# Designing a minibinder for a Mesorhizobium amidase family protein

The target is an amidase family protein from unclassified Mesorhizobium, possibly a single domain of it.

Target sequence: MQSVRDGLEIILSRLANRAADEKVYVKQYAQAALAAADAADARQRAGVCLGPLDGVVVSIKDLFDVAGEPTRAGSATLAAQDAAIVRRLRQAGAVILGKTNMTEFAFTAIGDNLHYGTPGNAADASLIPGGSSSGAGVAVGEGSSQISIGSDTGGSVRIPASLNGVVGFKPTARRVPLDGAFPLSATLDSIGPLARSVGDCAVADAIMAG

Starting binder: GDDDYVVRTYEVEVNGEKRTVKVPIPKNLDFLKDAEVVVPIPGAKGESLALTEEELKKPEVVSAEELARR

Structure prediction before any mutation:
Amino acid sequence: MQSVRDGLEIILSRLANRAADEKVYVKQYAQAALAAADAADARQRAGVCLGPLDGVVVSIKDLFDVAGEPTRAGSATLAAQDAAIVRRLRQAGAVILGKTNMTEFAFTAIGDNLHYGTPGNAADASLIPGGSSSGAGVAVGEGSSQISIGSDTGGSVRIPASLNGVVGFKPTARRVPLDGAFPLSATLDSIGPLARSVGDCAVADAIMAG
Amino acid sequence: GDDDYVVRTYEVEVNGEKRTVKVPIPKNLDFLKDAEVVVPIPGAKGESLALTEEELKKPEVVSAEELARR
């Protein structure tokens, strides 16, 4: 039986050898993820299971707060605490591998809804676009994350899921707390998982909803 | 395990070709209220089946041959 740590090391090695122009992850928490994997392995040896996400490798879209870092490249403000879903994933024993990229299209939708007047310089929205418009979808599709957490304002979970051949799940509005998620639309935003099965999506949804 | 899931079968048409999509769905769907799920269609790159809560909860679809045997 492959340990959580061994599986994660394979993933990290694969990501380290990836071509620079296919940035699925904008940030990887390699050391923290390895520590979480070791803790999951220790729990397994002790016969302890925190639930269905214990030791499961997950990733989060680059708009969720992680304590002590900026929530978007170029932000001057550091998050004071983890987003609600990040806390819940950690408490469930999930291994948070990193933050997934958003395409220029997804960033444009974010800017339009959140900025009162997009800055006249669109160059600030030069986040990596292209076929990885759905970093979360690619992460699941390539197997570097078992589950990836996205946000869906106008299809931003469902569309990348379709393009990457994975399951995408948009729960009812307000089911999953938005605390610490960079707001796109207060009435339209949903946090939802992408995964290879409806079951994995259901598990992630339940844990995030608390 | 497998006892916690049912496999639901959906028929779709992609580019004029009928396809069957089998989706393992958890037996407990209470959390799926007003949710929408997209599921990939095998062999049809970039195509997905969009399923609402009602469609995920529909009774198992069985063939006419299987129904005749019941």

All structures and binding outcomes here are computed predictions, not laboratory measurements.

## 1. E36->W and G46->L

Claim: a binder with E36->W and G46->L binds about as well as the reference, for now the starting design. True or false?

Prediction: False; it binds far worse, and cannot be reliably placed on the target. Binder E36, on strand 3, forms a salt bridge with target R158 and a backbone hydrogen bond with target K170. Tryptophan cannot supply that negative charge. Leucine also adds bulk where the binder's loop grazes target S162 and L163, so either swap could be responsible.

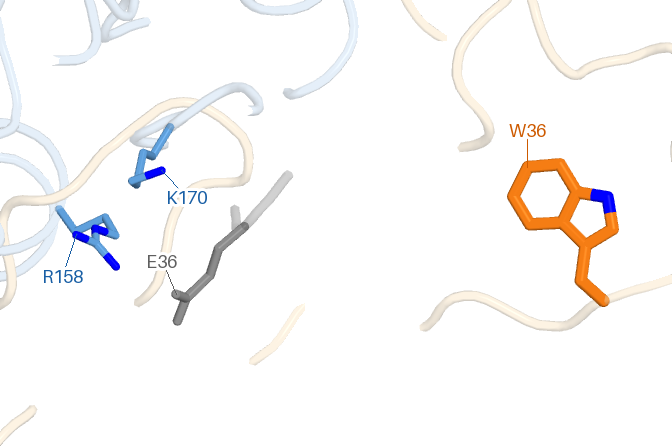
E36->W overlaid on the reference pose near R158 and K170, with the old side chain gray, the new one orange and target residues blue. Throughout, dashed lines are the polar contacts of just the one model drawn; the text goes by what most predictions agree on, which may be fewer bonds.

## 2. P26->G and E36->K

What is your verdict on P26->G with E36->K: tighter, looser or the same binding?

Prediction: Much looser, with no dependable bound structure. Binder P26, on strand 2, rests against V198 and G199 of a target helix, and glycine removes its ring. Lysine brings a positive charge toward target R158, plausibly turning attraction into repulsion.

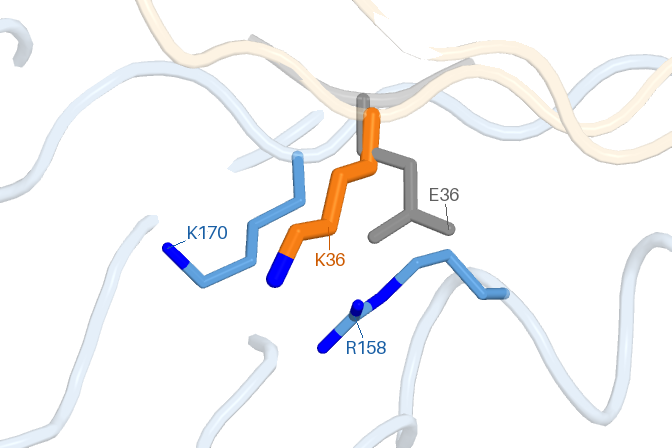
E36->K with target R158 and K170.

## 3. P26->H and E36->Y

Suppose someone swaps in P26->H and E36->Y. Is that an upgrade for binding?

Prediction: No, a large downgrade, and the placement is uncertain. Histidine is bigger and more polar than the proline against target V198. Tyrosine can form hydrogen bonds but lacks the charge that pairs with target R158.

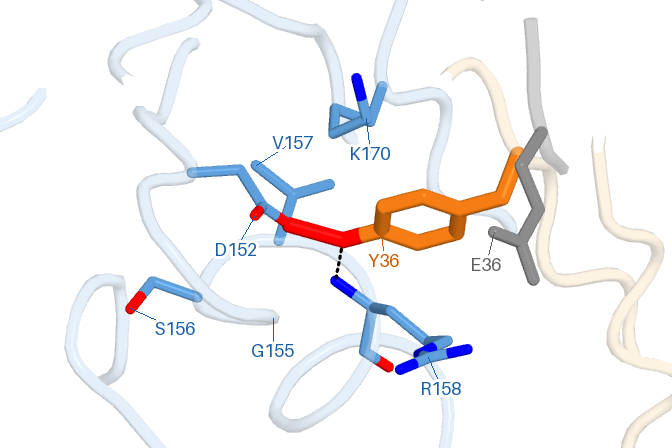
E36->Y with target residues including D152, R158 and K170.

## 4. P26->T and E47->Q

Claim: the design with P26->T and E47->Q binds about as well as the reference. True or false?

Prediction: False; it binds far worse and finds no convincing position, even with binder E36 intact. E47, on binder strand 4, only brushes target S162, and glutamine keeps its size. That makes the loss of proline against target V198 and G199 the likelier cause, though it is not isolated.

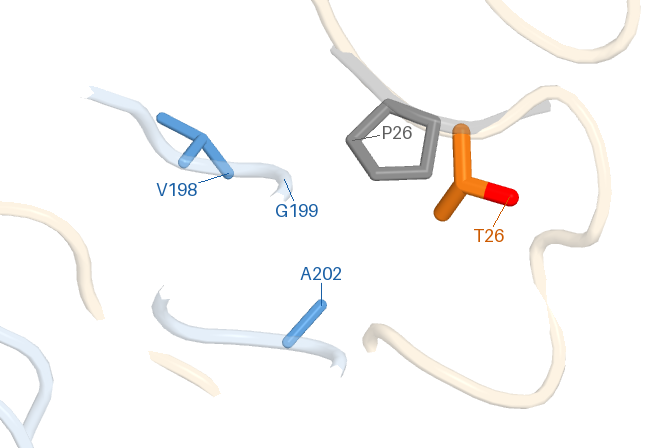
P26->T overlaid on the reference pose near target V198, G199 and A202.

## 5. Y5->M and S48->P

Do Y5->M and S48->P make binding tighter, looser or the same?

Prediction: Far looser, with no trustworthy complex. Binder Y5, on strand 1, covers target G199, while S48, on strand 4, touches and hydrogen-bonds to target S162. Methionine gives up the flat ring. Proline has neither a hydroxyl nor a backbone NH, and may distort the strand.

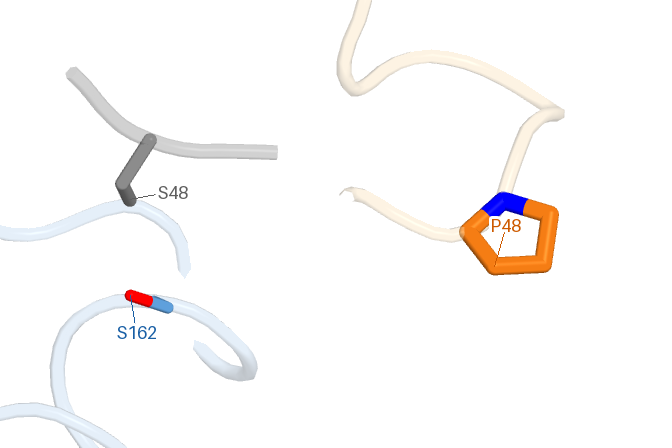
S48->P overlaid on the reference pose beside target S162.

## 6. L32->S and V39->A

Would swapping in L32->S and V39->A be an upgrade?

Prediction: No, a steep downgrade, leaving the binding mode unresolved. Binder L32, in a loop, leans on target F169, and V39, on strand 3, skims target V198. Both swaps remove hydrophobic bulk, which may weaken the interface or the binder's own fold.

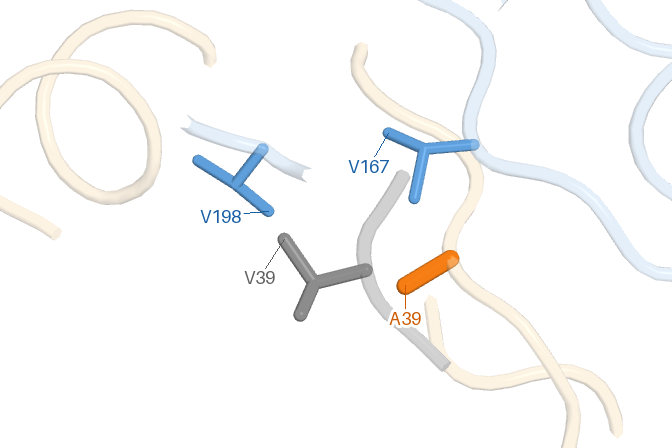
V39->A with target V167 and V198.

## 7. E36->L and V37->Q

Claim: E36->L with V37->Q leaves binding about unchanged. True or false?

Prediction: False; binding is far worse, and no reliable arrangement emerges. Leucine cannot form the salt bridge to target R158. Next along the binder strand, V37 lies against target F169, a nonpolar surface that probably suits valine better than glutamine's polar amide.

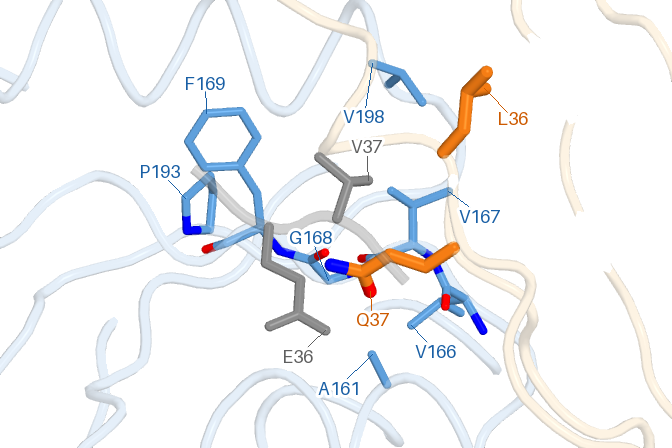
E36->L and V37->Q overlaid on the reference pose near target residues including G168, F169 and V198.

## 8. L32->I and D34->T

Give a verdict on L32->I with D34->T: tighter, looser or the same?

Prediction: Much looser, without a credible docking. Isoleucine keeps the hydrophobic character facing target F169, and binder D34 hardly reaches target T172, so the contacts explain little. Both new residues branch near the backbone, which might disturb the loop.

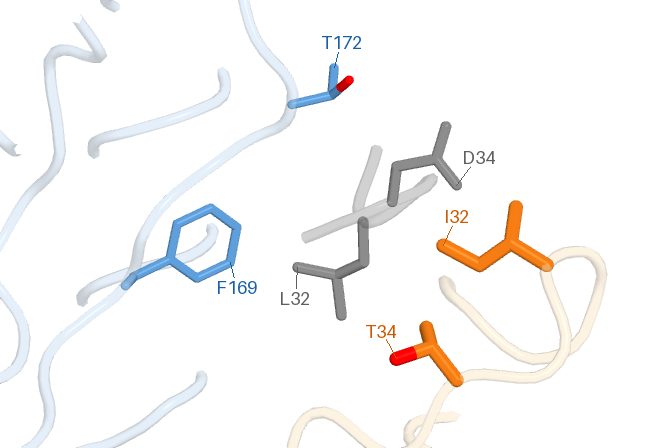
L32->I and D34->T overlaid on the reference pose near target F169 and T172.

## 9. P26->E and G46->A

Suppose the binder receives P26->E and G46->A. Is that an upgrade?

Prediction: No, a major downgrade, and its position is in doubt. Glutamate puts a charge where proline meets nonpolar target V198. Alanine adds just a methyl group near target S162 and L163, but could restrict a loop shape that glycine allows.

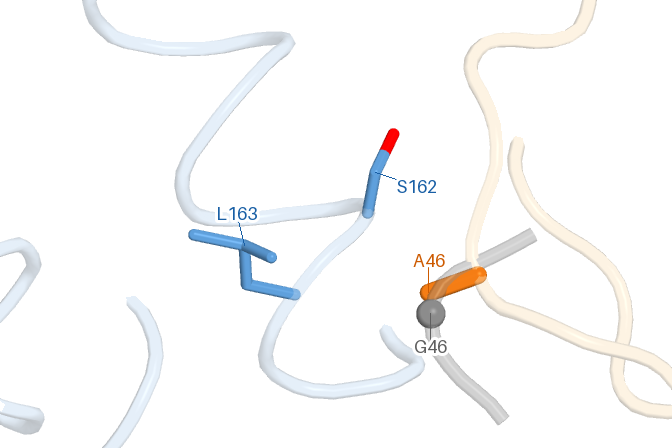
G46->A overlaid on the reference pose near target S162 and L163.

## 10. F31->W and V38->I

Claim: the F31->W, V38->I design and the reference bind about equally. True or false?

Prediction: True, about equally. In the binder loop, W31 keeps phenylalanine's contacts with target F169 and A202 and adds V198. On strand 3, I38 still touches target R158 and trades packing against G168 for A161 and S162, while retaining the backbone bond to G168. These larger relatives seem tolerated together, but the starting design remains the reference.

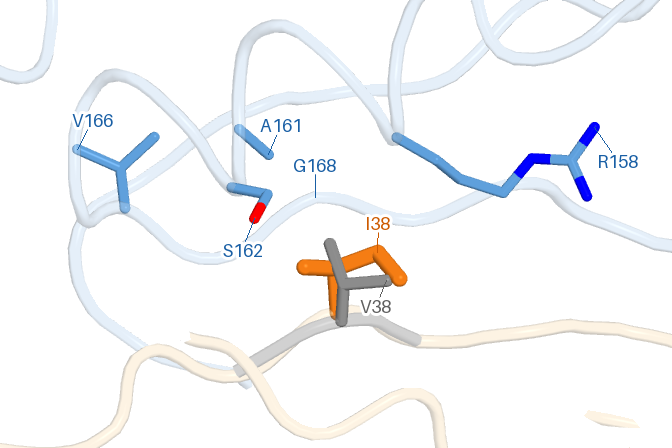
V38->I with target R158, A161, S162, V166 and G168.

## 11. E17->K and E47->V

With E17->K and E47->V, is binding tighter, looser or the same?

Prediction: Tighter. Binder position 17, on strand 2, makes no lasting target contact before or after, and V47 only brushes target S162, as glutamate does. Elsewhere, the backbone of binder D34 gains a hydrogen bond to target K170, while L32 leaves target F169. Direct contacts at the swapped sites do not explain the gain; the binder's less negative charge or valine's liking for strands might. This design becomes the reference, carrying both swaps forward.

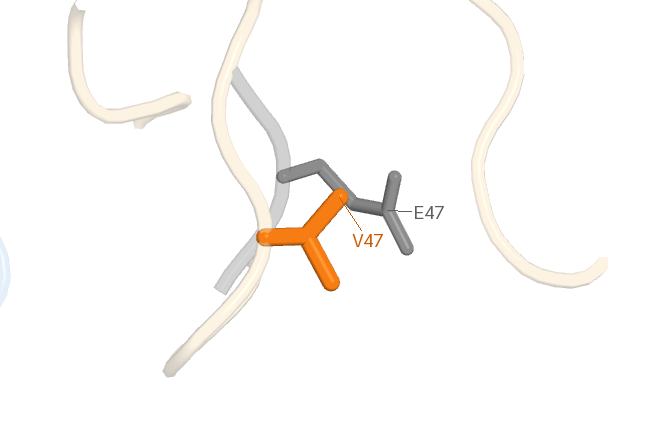
E47->V, with no target residue near enough to be drawn.

## 12. P26->K, D30->S and D34->N

Would P26->K, D30->S and D34->N together be an upgrade?

Prediction: No, a large downgrade, with no well-defined complex. Binder D30 just grazes target R175, and D34 bonds to target K170 through its backbone, which asparagine could also do. Suspicion falls on the long, charged lysine beside target V198, since every design replacing P26 fares badly, though always with other swaps.

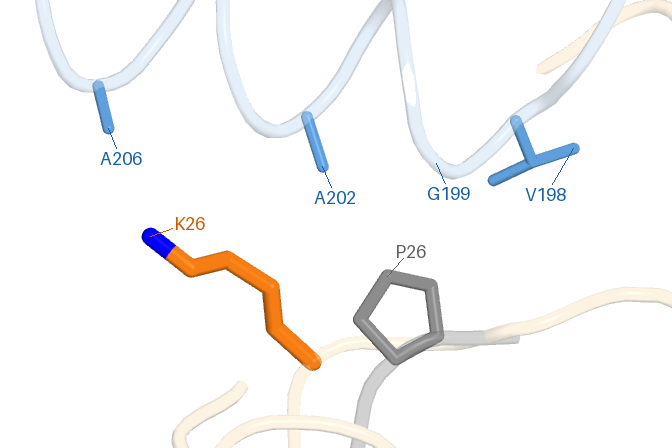
P26->K with target V198, G199, A202 and A206.

## 13. G46->S and S48->E

Claim: the design with G46->S and S48->E roughly matches the reference in binding. True or false?

Prediction: False; it binds far worse and cannot be placed with confidence. Both positions face target S162. Glutamate replaces the short hydroxyl that bonds there with a longer, charged group, and serine takes away glycine's freedom. As in designs 1, 5 and 9, this corner may need its original small residues.

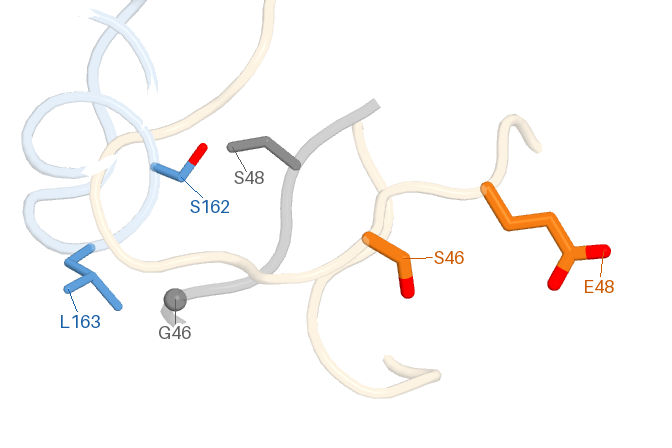
S48->E and G46->S overlaid on the reference pose near target S162 and L163.

## 14. Y5->F and F31->I

Your verdict on Y5->F with F31->I: tighter, looser or the same?

Prediction: Looser. Binder F5 still covers target G199. F31 lies against target R175 in this reference, and I31 touches both R175 and F169. However, binder K33 and D34 lose backbone hydrogen bonds to target T172 and K170, and A35 leaves target P171, although D34 now touches T172. A less well seated loop may be the cost.

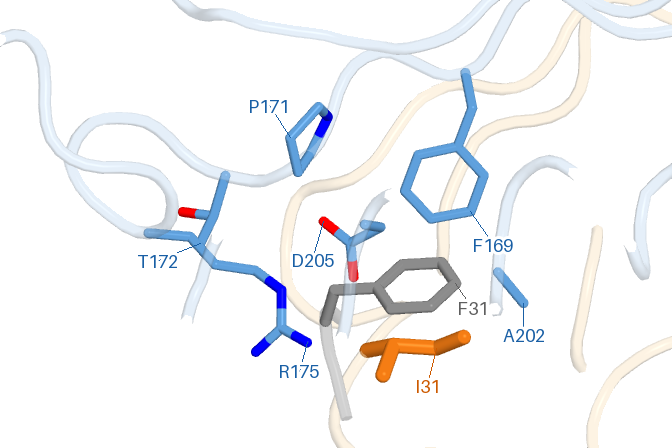
F31->I with target residues including F169, R175 and A202.

## 15. F31->M and A35->L

Suppose F31->M and A35->L are swapped in. Is that an upgrade?

Prediction: No, a downgrade. Binder M31 meets target A202 instead of R175, and L35 adds target F169 to alanine's contact with P171. Binder L32 regains F169, but P26 loses target V198. The backbone bonds of binder K33 and D34 switch from target T172 and K170 to R175 and T172. The extra hydrophobic contact may come at the price of shifting the loop.

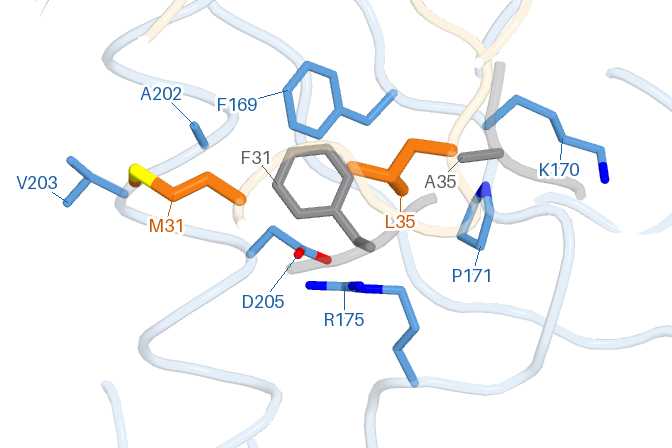
A35->L and F31->M with target residues including F169, P171, R175 and A202.

## 16. D30->V, A35->S and K45->P

Claim: D30->V, A35->S and K45->P together leave binding about the same. True or false?

Prediction: False; binding improves. Binder V30 settles against target R175, which aspartate only grazes. S35 touches target F169, where alanine touches P171, and hydrogen-bonds to the backbone of T172. Loop position 45 stays clear of the target. Binder L29 also reaches F169, and D34 touches and bonds to T172, while Y5 leaves target G199 and K33 loses its T172 bond. Serine's small polar side chain may help anchor the loop, but its share is not isolated. All three swaps enter the new reference.

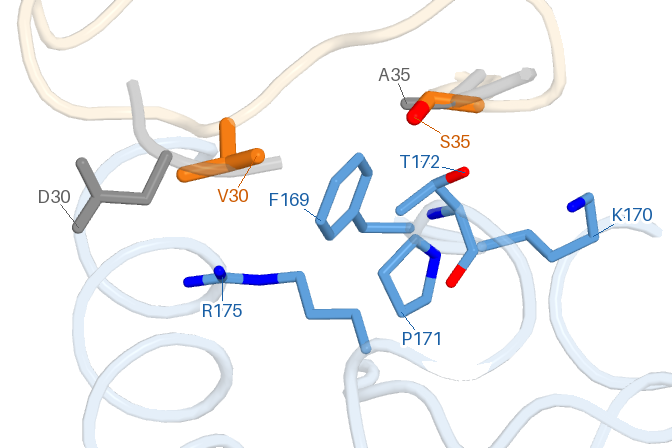
A35->S and D30->V with target residues including F169, T172 and R175.

## 17. V30->D and E55->N

Do V30->D and E55->N give tighter, looser or the same binding?

Prediction: Much tighter. Restoring aspartate at binder position 30 gives up the contact with target R175, and loop position 55 has no lasting target contact either way. Binder Y5 returns to target G199 and F31 nestles against V198 and A202, while P26 leaves A202 and L29 leaves F169 and A202. The gain may reflect this reseating, and V30 appears dispensable. This design becomes the reference.

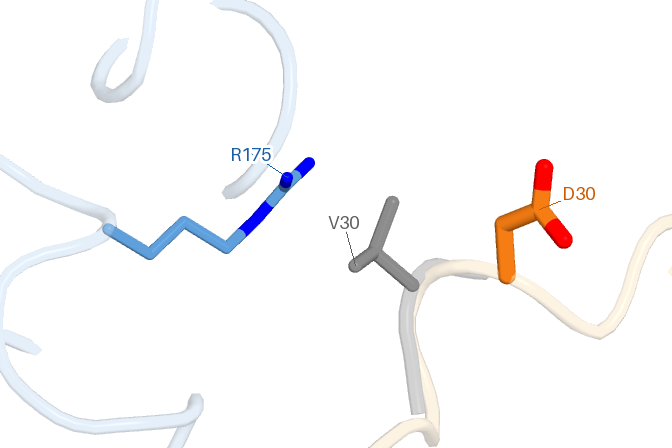
V30->D with target R175.

## 18. K33->H and S35->Y

Would adding K33->H and S35->Y be an upgrade?

Prediction: No, a large downgrade. Binder H33, like lysine, only skims target T172. Y35 keeps serine's contact with target P171 but loses F169 and the T172 hydrogen bond. Binder F31 comes off target F169 and V198, and Y5 off G199. New contacts, from binder D34 to target K170 and from V38 to A161 and S162, do not compensate. As with leucine, position 35 may have too little room. The reference stays.

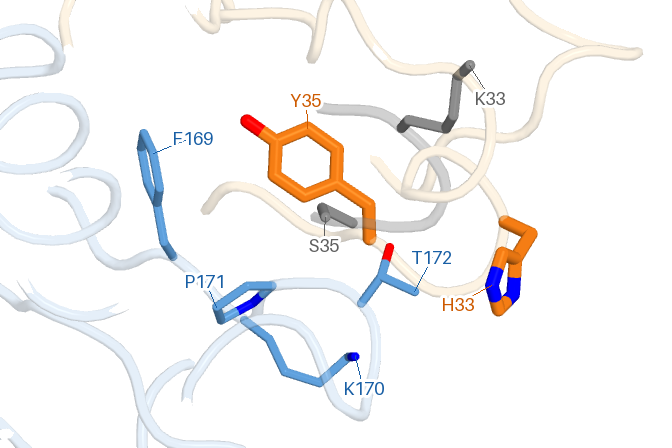
S35->Y and K33->H with target F169, K170, P171 and T172.

## The best design

Design 17 is best overall, with a confidently modelled interface and far better predicted binding than the start. It carries E17->K, A35->S, K45->P, E47->V and E55->N.

Final binder: GDDDYVVRTYEVEVNGKKRTVKVPIPKNLDFLKDSEVVVPIPGAPGVSLALTEENLKKPEVVSAEELARR

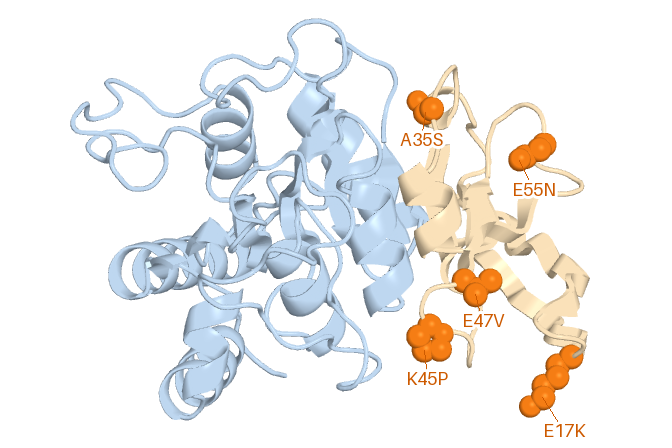
The final complex, with the target pale blue, the binder pale orange and side chains that differ from the start as orange spheres.

## What the predictions favor

Every design combines swaps, so preferences at single positions are inferences.

The predictions favor a binder strand paired with the target's strand, through backbone bonds from binder 36 to K170 and 38 to G168. Keep glutamate at 36 for target R158, nonpolar side chains at 37 and 38, and P40 against target G165 to V167.

Over target F169, V198, G199 and A202, they favor binder Y5, P26 and an aromatic residue at 31. Position 35 suits a small side chain, with serine able to bond to target T172. Beside target S162, keep binder G46 and S48, which both hydrogen-bond to it in the final model.

The binder's helix adds nonpolar contacts: A64 with target L163, L67 with R158 and I159, and A68 with I110. These go untested, as does binder R70, whose positive charge sits near target R158.

The predictions argue against replacing binder P26, removing the charge at 36, enlarging 35, 46 or 48, or assuming that extra hydrophobic contact always helps.